# Mutations at the interface of a helical minibinder and a Streptomyces exonuclease domain-containing protein

The starting design is a helical minibinder of 89 residues that rests against an exonuclease domain-containing protein from Streptomyces.

Target sequence: MEAQRRADRARWDDLGPTIAWAQKILADPDGYAVLDTETTGLTATSRIVEIAVTTASGEVLLDTLINPGGEPIPAEATAIHKITDAMVEDAPTFSEVLPRLTEALAGRRVVIYNREYDTGRLGWELHLHHVAQGTVDFAKHPRYGARRHAAGQAWLDAQVWEECAMEQYAAFFGDWHDYWGSYTWQKLRGGHRALGDARAVISRLEEMAAYPSPFENAADPAAA

Starting binder sequence: MDDDDDEDLEAAAAKMVLQFMAENGLDEEQMEDLFSKAEEFMEAVRDADGDYDKMMKALSEFIRDLPSFSEEAKKELYNLFQFAILTFS

Backbone model:
Amino acid sequence: MEAQRRADRARWDDLGPTIAWAQKILADPDGYAVLDTETTGLTATSRIVEIAVTTASGEVLLDTLINPGGEPIPAEATAIHKITDAMVEDAPTFSEVLPRLTEALAGRRVVIYNREYDTGRLGWELHLHHVAQGTVDFAKHPRYGARRHAAGQAWLDAQVWEECAMEQYAAFFGDWHDYWGSYTWQKLRGGHRALGDARAVISRLEEMAAYPSPFENAADPAAA
Amino acid sequence: MDDDDDEDLEAAAAKMVLQFMAENGLDEEQMEDLFSKAEEFMEAVRDADGDYDKMMKALSEFIRDLPSFSEEAKKELYNLFQFAILTFS
């Protein structure tokens, strides 16, 4: 199914805002960071093994493998991103990367394809970081609800997270599912390494930003 | 999608289902519904041969037909499996 045909099916109310959102980002690319991670799995306790951060123009601010604290990388994860235990053996830990990650994001709005997933992984790593630093007293309340992630929440709250690029692109693409009441998520096709995926997000932003807005054409036919 | 990609998707999906079960406390009926239909779903995914639209149609039909799950739980499962399919396809 070609992107043009699917975009022609987009609900009008939802399409224009995705175009405008992408245009805003690309108009000030140094004000935005594009972040992607690779991980040991898709669960709440999966570890980060790679992080990449670029500006919205593609300038690389961070690109590093991460040692998942001795946790083995399952075969199914390696099948996707090709990152092996041997590759991360000498890589820095998340705690060692955290200052560089913080600096890369400083002063920028953060764009992520599937934001909930990556912020969840960051939250888990921040939790483990604060346990290791001794700044969270787990003897008192380590297992009650939000406290599992509470130590990392201040860092997460300090960032300015943009709209989820996956959800924005899904609305742009326009493949609506009546039963679920949502747009079907779309493949990124970035090659499954963090930097390649971050660059693929930029390509999706460029696609959205360049799309002719039917709303603009309807509002000013003489300008068309 | 070749046989190796199918096995990796199945392994990842199994771990995600186990996590969903642990977080939500599935009863015996829910586990029976999920696992009794899972083989049919995975066969439909293999028959889709990497066609994302066919895999998503198969997923939707699988999750919609889980009678022991609330609509909210169904949507959580749908999103969980959609994410897995995106990651592996």
């Amino acid at each position: 199914m070609e992107a043009q045909r699917r975009a022609d099916r987009a609900r009008w109310d939802d399409l224009g805002p995705t175009i405008a959102w992408a245009q805003k980002i690309l108009a000030d690319p140094d004000g935005y960071a594009v972040l992607d991670t690779e991980t040991t799995g898709l669960t709440a306790t999966s570890r980060i093994v790679e992080i990449a951060v670029t500006t919205a123009s593609g300038e690389v601010l961070l690109d590093t493998l991460i040692n998942p604290g001795g946790e083995p990388i399952p075969a199914e994860a390696t099948a996707i991103h090709k990152i092996t235990d041997a590759m991360v053996e000498d890589a820095p830990t998340f705690s060692e990367v955290l200052p560089r990650l913080t600096e890369a994001l400083a002063g920028r709005r953060v764009v992520i394809y599937n934001r909930e997933y990556d912020t969840g992984r960051l939250g888990w790593e921040l939790h483990l970081h604060h346990v290791a630093q001794g700044t969270v007293d787990f003897a008192k309340h380590p297992r009650y609800g939000a406290r599992r992630h509470a130590a990392g929440q201040a860092w997460l709250d300090a960032q300015v997270w943009e709209e989820c690029a996956m959800e924005q692109y899904a609305a742009f693409f326009g493949d609506w599912h009546d039963y679920w009441g949502s747009y079907t998520w779309q493949k990124l096709r970035g090659g499954h390494r963090a930097l390649g995926d971050a660059r693929a997000v930029i390509s999706r932003l460029e696609e959205m930003a360049a799309y002719p807005s039917p709303f603009e054409n309807a509002a000013d036919p003489a300008a068309a | 999608m070749d046989d190796d990609d199918d096995e990796d998707l199945e392994a990842a999906a199994a771990k995600m289902v186990l996590q969903f079960m642990a977080e939500n406390g599935l009863d015996e009926e829910q586990m029976e519904d999920l696992f009794s239909k899972a083989e049919e779903f995975m066969e439909a995914v293999r028959d889709a041969d990497g066609d994302y639209d066919k895999m998503m149609k198969a997923l939707s039909e699988f999750i919609r037909d889980l009678p022991s799950f609330s609509e909210e739980a169904k949507k959580e499962l749908y999103n969980l499996f959609q994410f897995a399919i995106l990651t592996f396809s």

Binder helix 1 lies along target Leu42, Thr43, Ala44 and Glu76. Helix 3 faces an aromatic-rich target loop running from Asp175 to Lys187. Helix 4 spans both regions, touching target Trp180 and Trp185 in the loop as well as Leu42 and Ile80. All structures and outcomes described here are computed predictions, untested by experiment. Each round mutates the best design so far, called the template.

Round 1. The mutations are Q19D and D53S, and the predicted hold on the target is looser. Binder Gln19 hydrogen-bonds to target Thr43 and the Ala44 backbone, whereas Asp19 finds no lasting partner here. Ser53 removes a negative charge near target Asp175, but any relief seems outweighed by the lost bonds. The template is unchanged.

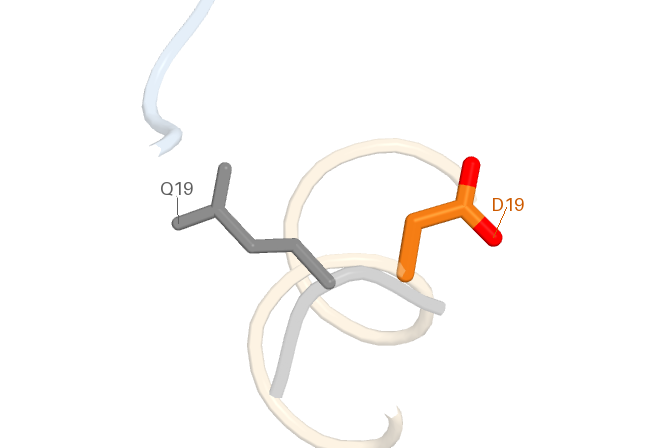
Q19D is shown with the old binder laid onto the new pose, the old side chain gray and the new orange; target residues, blue in close-ups, are too distant to be drawn. Only one of the repeated predictions is pictured each time, with dashes for its possible hydrogen bonds; the text goes by what most predictions agree on, which may be fewer bonds.

Round 2. For A11V with K74Y, the prediction is that binding is sharply down. Binder Val11 packs against target Glu76, which alanine only grazes, but Tyr74 largely loses the contact that lysine makes with target Trp180. Binder Ser60 and Arg64 also lose Trp180, suggesting a disturbed fit around that ring. Neither mutation is kept.

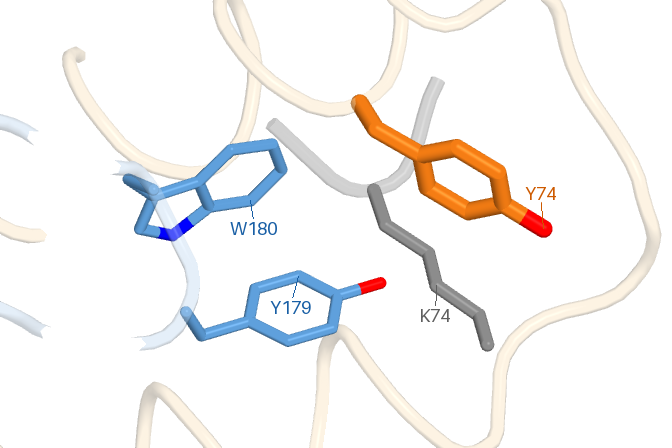
K74Y is shown with target Tyr179 and Trp180.

Round 3. For the Q19T and T87W variant, the predicted affinity holds about steady. Binder Thr19 touches target Thr43 but lacks the glutamine's hydrogen bonds. The larger Trp87 keeps target Leu42 and also reaches Ala77 and Ile80. Added nonpolar packing may offset the polar loss, and the template stays as it is.

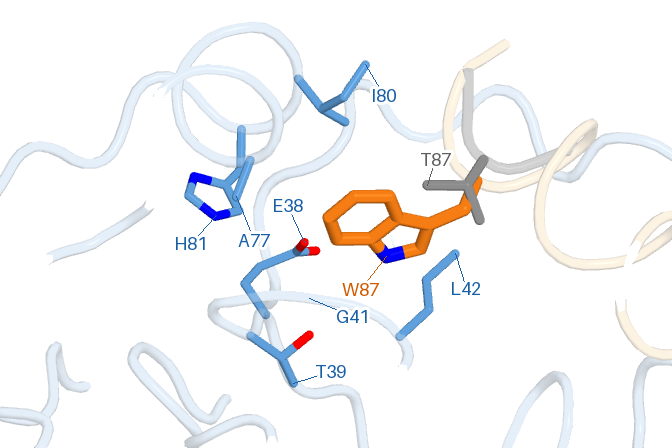
T87W is shown with target residues including Leu42, Ala77 and Ile80.

Round 4. The combination of A12V, S60I and R64Q is predicted to reduce affinity greatly relative to the template. Binder Val12 gains packing with target Leu42 and Glu76. However, Ile60 cannot reproduce the serine's hydrogen bonds to target His177 and Trp180, and Gln64 retains target Tyr179 while losing Trp180. A weaker grip on the loop probably dominates, and the set is dropped.

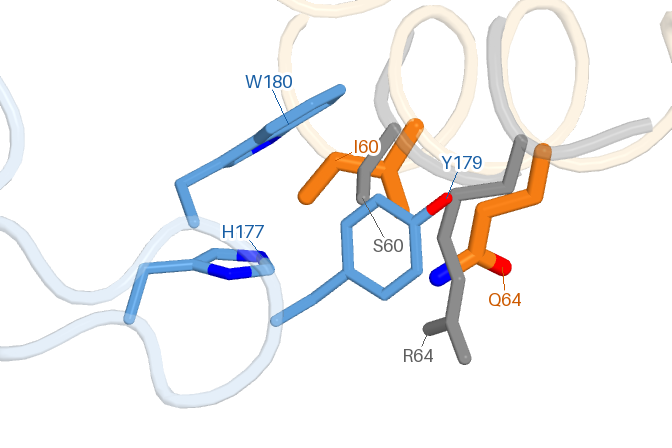
S60I and R64Q are shown with target His177, Tyr179 and Trp180.

Round 5. The mutations are M16I, S60K and L86Q, and the modelled hold is much looser. In the template, binder Met16 touches target Leu42, Ser60 bonds to target His177 and Trp180, and Leu86 lies along target Trp185 to Lys187. The variant cannot be placed reliably on the target, so its contacts offer no explanation. It is discarded.

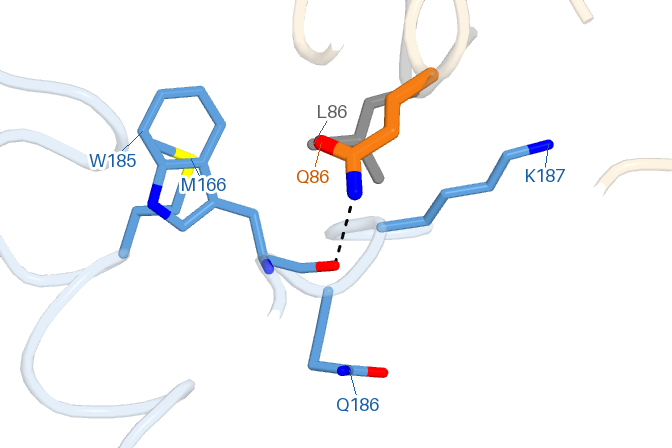
L86Q is shown with target Met166, Trp185, Gln186 and Lys187.

Round 6. With K15N and F88K, predicted binding is down. The short, neutral Asn15 loses the binder's salt bridge to target Glu76. Lys88 still touches target Ile80 but gives up the phenylalanine's packing against Glu76. Both mutations thus withdraw from the same glutamate, a plausible cause of the decline, and neither is retained.

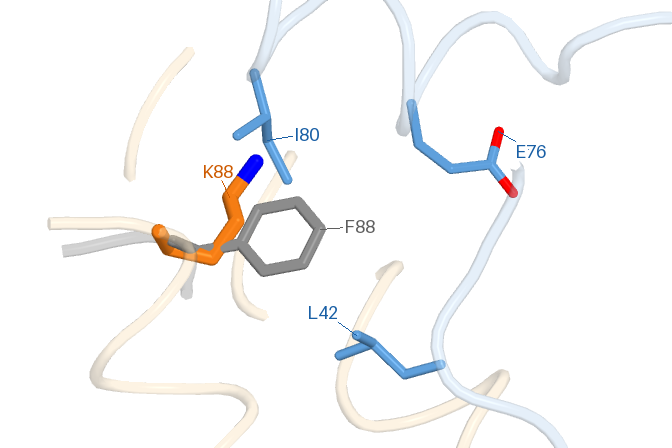
F88K is shown with target Leu42, Glu76 and Ile80.

Round 7. For the Y52H and R64A variant, the computed affinity declines. Binder Tyr52 packs against target Thr184 and Lys187 and hydrogen-bonds to the Trp185 backbone, while the shorter histidine scarcely reaches Trp185. Ala64 keeps target Tyr179 but loses Trp180. Both positions appear to need their original reach, and the template stands.

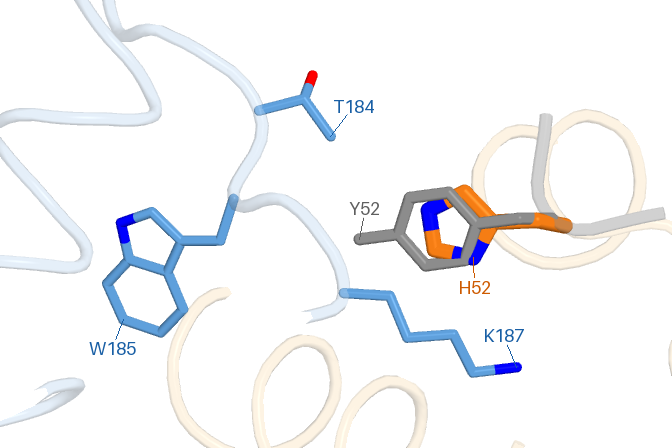
Y52H is shown with target Thr184, Trp185 and Lys187.

Round 8. Compared with the template, Q19T with Y78H is predicted to reduce affinity severely. Binder Thr19 loses the glutamine's hydrogen bonds and only brushes target Thr43. His78 keeps the tyrosine's contact with target Trp180 and adds a hydrogen bond, but binder Lys75 loses its bond to that residue's backbone. Q19T is tolerated in round 3, which casts suspicion on His78, although Trp87 may have compensated there. The pair is dropped.

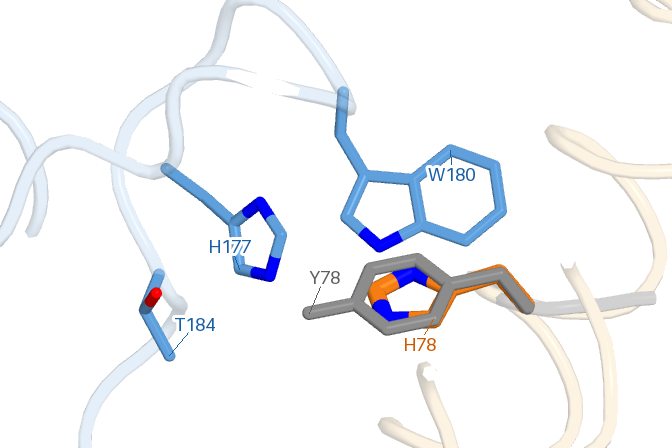
Y78H is shown with target His177, Trp180 and Thr184.

Round 9. The mutations are Y78H and Q82L, and the expected hold is far looser. Leucine cannot form the hydrogen bond from binder Gln82 to the target Trp185 backbone, and histidine offers target Trp180 a smaller ring. No dependable bound arrangement emerges to show the consequences, but a second large loss involving His78 suggests that tyrosine suits this position better. The template is unchanged.

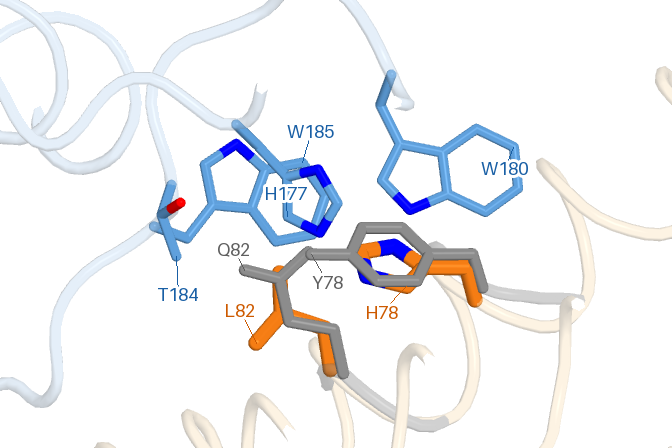
Y78H and Q82L are shown with target His177, Trp180, Thr184 and Trp185.

Round 10. For M56P with N79D, modelled binding is steeply down. Binder positions 56 and 79 still touch target Thr184 and Trp185, respectively. Elsewhere, binder Tyr52 loses target Thr184 and its bond to the Trp185 backbone, and binder Met16 leaves target Leu42. Proline may distort helix 3, and a new charge beside tryptophan may add to the cost. Neither is kept.

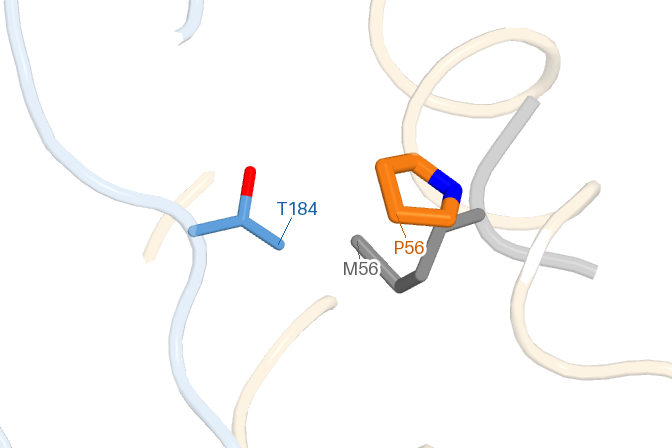
M56P is shown with target Thr184.

Round 11. For the K75Y and Q82L variant, the predicted affinity declines. Binder Tyr75 and Leu82 preserve packing against target Trp180 and Trp185, respectively, but each loses a hydrogen bond to its partner's backbone. Binder Tyr52 also disengages from the loop. Packing alone seems a poor substitute for these bonds, and the variant is set aside.

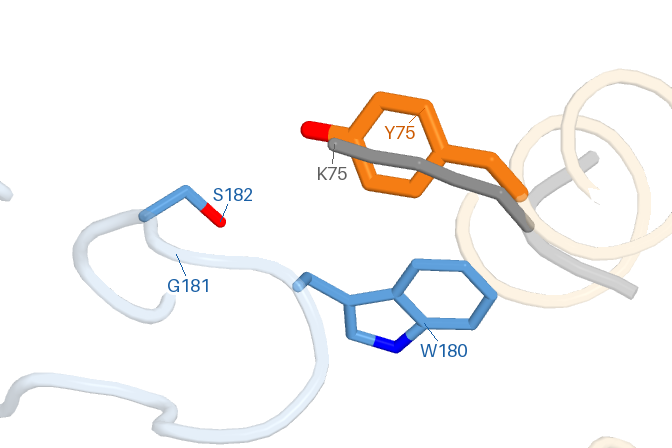
K75Y is shown with target Trp180, Gly181 and Ser182.

Round 12. Relative to the template, M56K with S60G is predicted to reduce affinity greatly. Binder Lys56 replaces methionine's packing with a hydrogen bond to target Thr184 and a salt bridge to Asp175. Gly60 loses the bonds to target His177 and Trp180, and its flexibility may weaken the helix. The new salt bridge apparently cannot compensate, and both mutations are dropped.

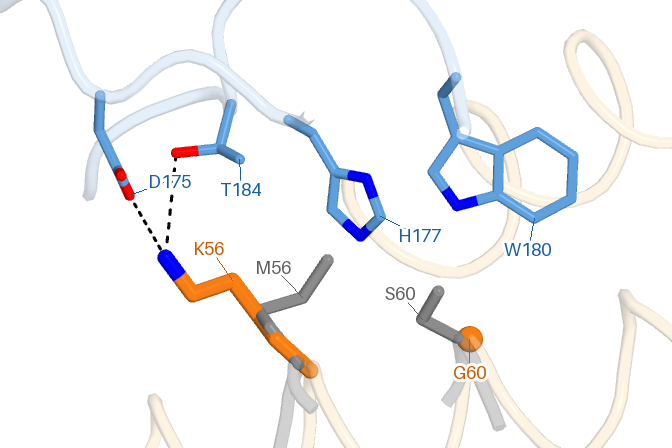
M56K and S60G are shown with target Asp175, His177, Trp180 and Thr184.

Round 13. The mutations are A22E and M56I, and the predicted hold is tighter. Binder Ala22 has no stable target contact, whereas Glu22 just reaches target Arg143. Ile56 packs against target Thr184, as methionine does. These small contact changes do not clearly explain the gain, though charge attraction or a less flexible nonpolar side chain could contribute. This variant becomes the template.

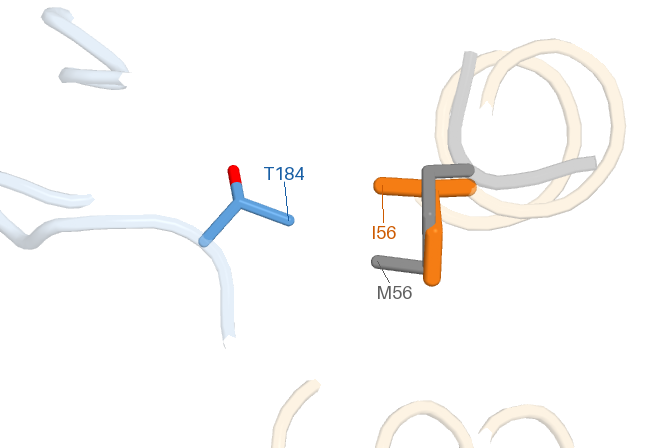
M56I is shown with target Thr184.

Round 14. With D8H, Q19D and T87I, computed binding is up. His8 removes a binder negative charge beside target Glu76 and extends its packing to Ala79. Asp19 keeps the glutamine's contact with target Thr43 and bond to the Ala44 backbone, and adds a salt bridge to Arg143. Ile87 retains target Ile80 but loses Leu42, while binder Phe83 gains target Met166 and Trp185. Asp19 has no steady partner in round 1, so its role probably depends on the accompanying mutations. All three enter the template, with their separate contributions unresolved.

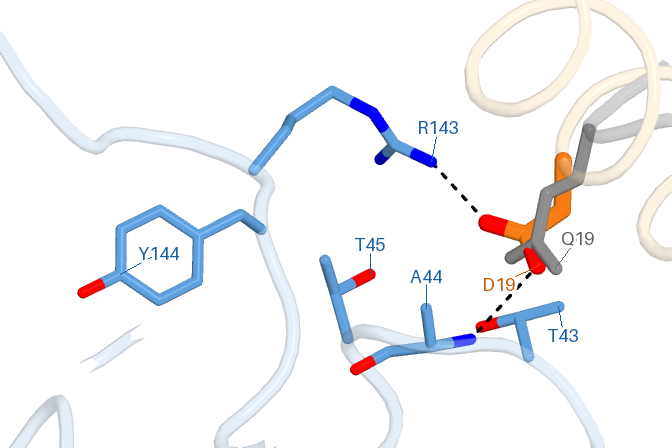
Q19D is shown with target residues including Thr43, Ala44 and Arg143.

Round 15. For the Y52K and I63Q variant, the modelled affinity declines. Binder Lys52 loses the tyrosine's packing against target Thr184 and bond to the Trp185 backbone. Gln63 still touches target Trp180 but is more polar than isoleucine, and binder Ser60, Arg64 and Lys75 each lose an interaction with that tryptophan. These losses likely outweigh a new salt bridge from binder Glu23 to target Arg143. The template stands.

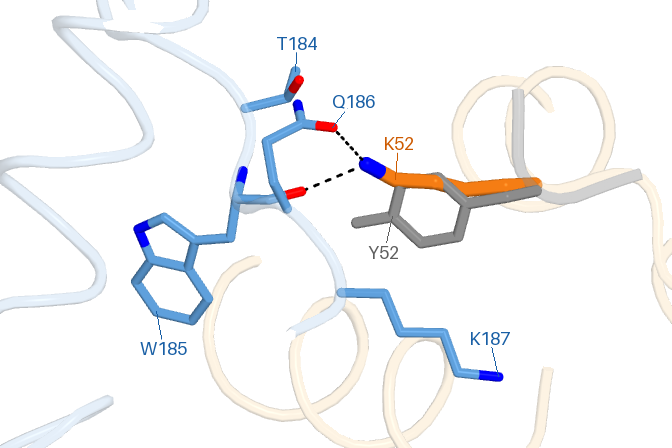
Y52K is shown with target Thr184, Trp185, Gln186 and Lys187.

Round 16. Compared with the template, D53E with L86K is predicted to reduce affinity sharply. Binder Glu53 no longer sits near the like charge of target Asp175. Lys86 keeps target Gln186 and Lys187 but trades Trp185 for Tyr113 and Met166, and binder Tyr52, Arg64 and Phe88 each lose some packing. A positive charge in this partly nonpolar site, beside target Lys187, may be costly. Neither mutation is kept.

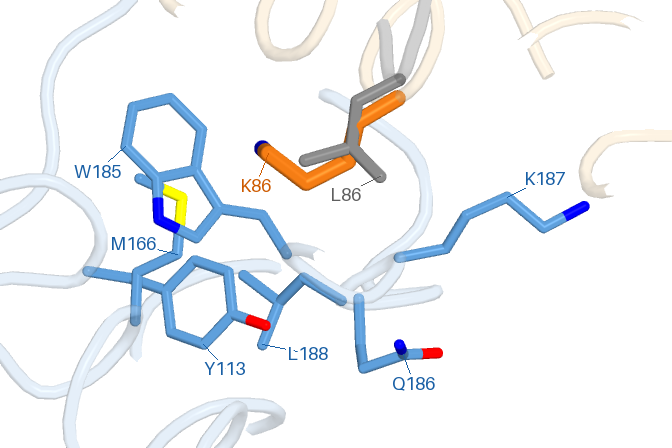
L86K is shown with target residues including Tyr113, Met166, Trp185 and Lys187.

The best design overall comes from round 14. It carries D8H, Q19D, A22E, M56I and T87I, has a confidently modelled interface, and is predicted to bind better than the starting design.

Final binder sequence: MDDDDDEHLEAAAAKMVLDFMEENGLDEEQMEDLFSKAEEFMEAVRDADGDYDKMIKALSEFIRDLPSFSEEAKKELYNLFQFAILIFS

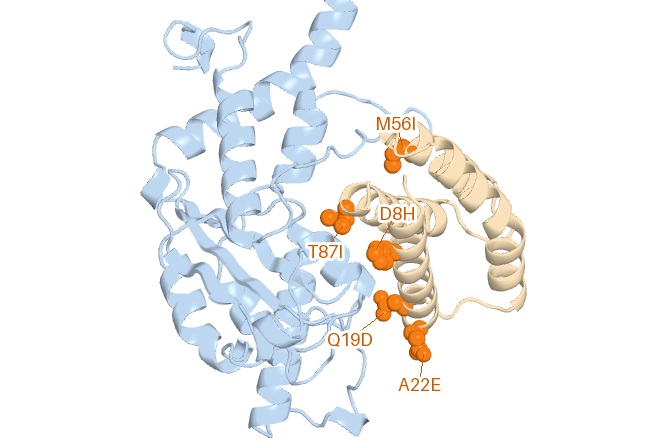
The final complex is shown with the target pale blue, the binder pale orange and the side chains that differ from the start as orange spheres.

The predictions favor a binder that holds the target's Trp180 and Trp185 loop through both packing and hydrogen bonds. Because mutations are made in groups, preferences at single positions remain inferences. Around target Trp180, the favored binder residues are a small hydroxyl-bearing Ser60, nonpolar Ile63, aromatic Tyr78 and long-chained Arg64, Lys74 and Lys75. Binder Tyr52 and Gln82 supply polar groups that reach the target Trp185 backbone, with nonpolar Ile56 and Leu86 packing nearby.

Away from that loop, the predictions favor acidic binder residues at 19 and 22, both of which form salt bridges with target Arg143 in the final design, and His8 and a positive Lys15 beside target Glu76. Nonpolar binder Met16, Phe83, Ile87 and Phe88 cover the surface around target Leu42 and Ile80. The predictions disfavor replacing binder Ser60, Tyr52 or Tyr78, putting proline or glycine in the contact face of helix 3, making position 86 polar or charged, and giving up hydrogen bonds to the loop's backbone for packing alone.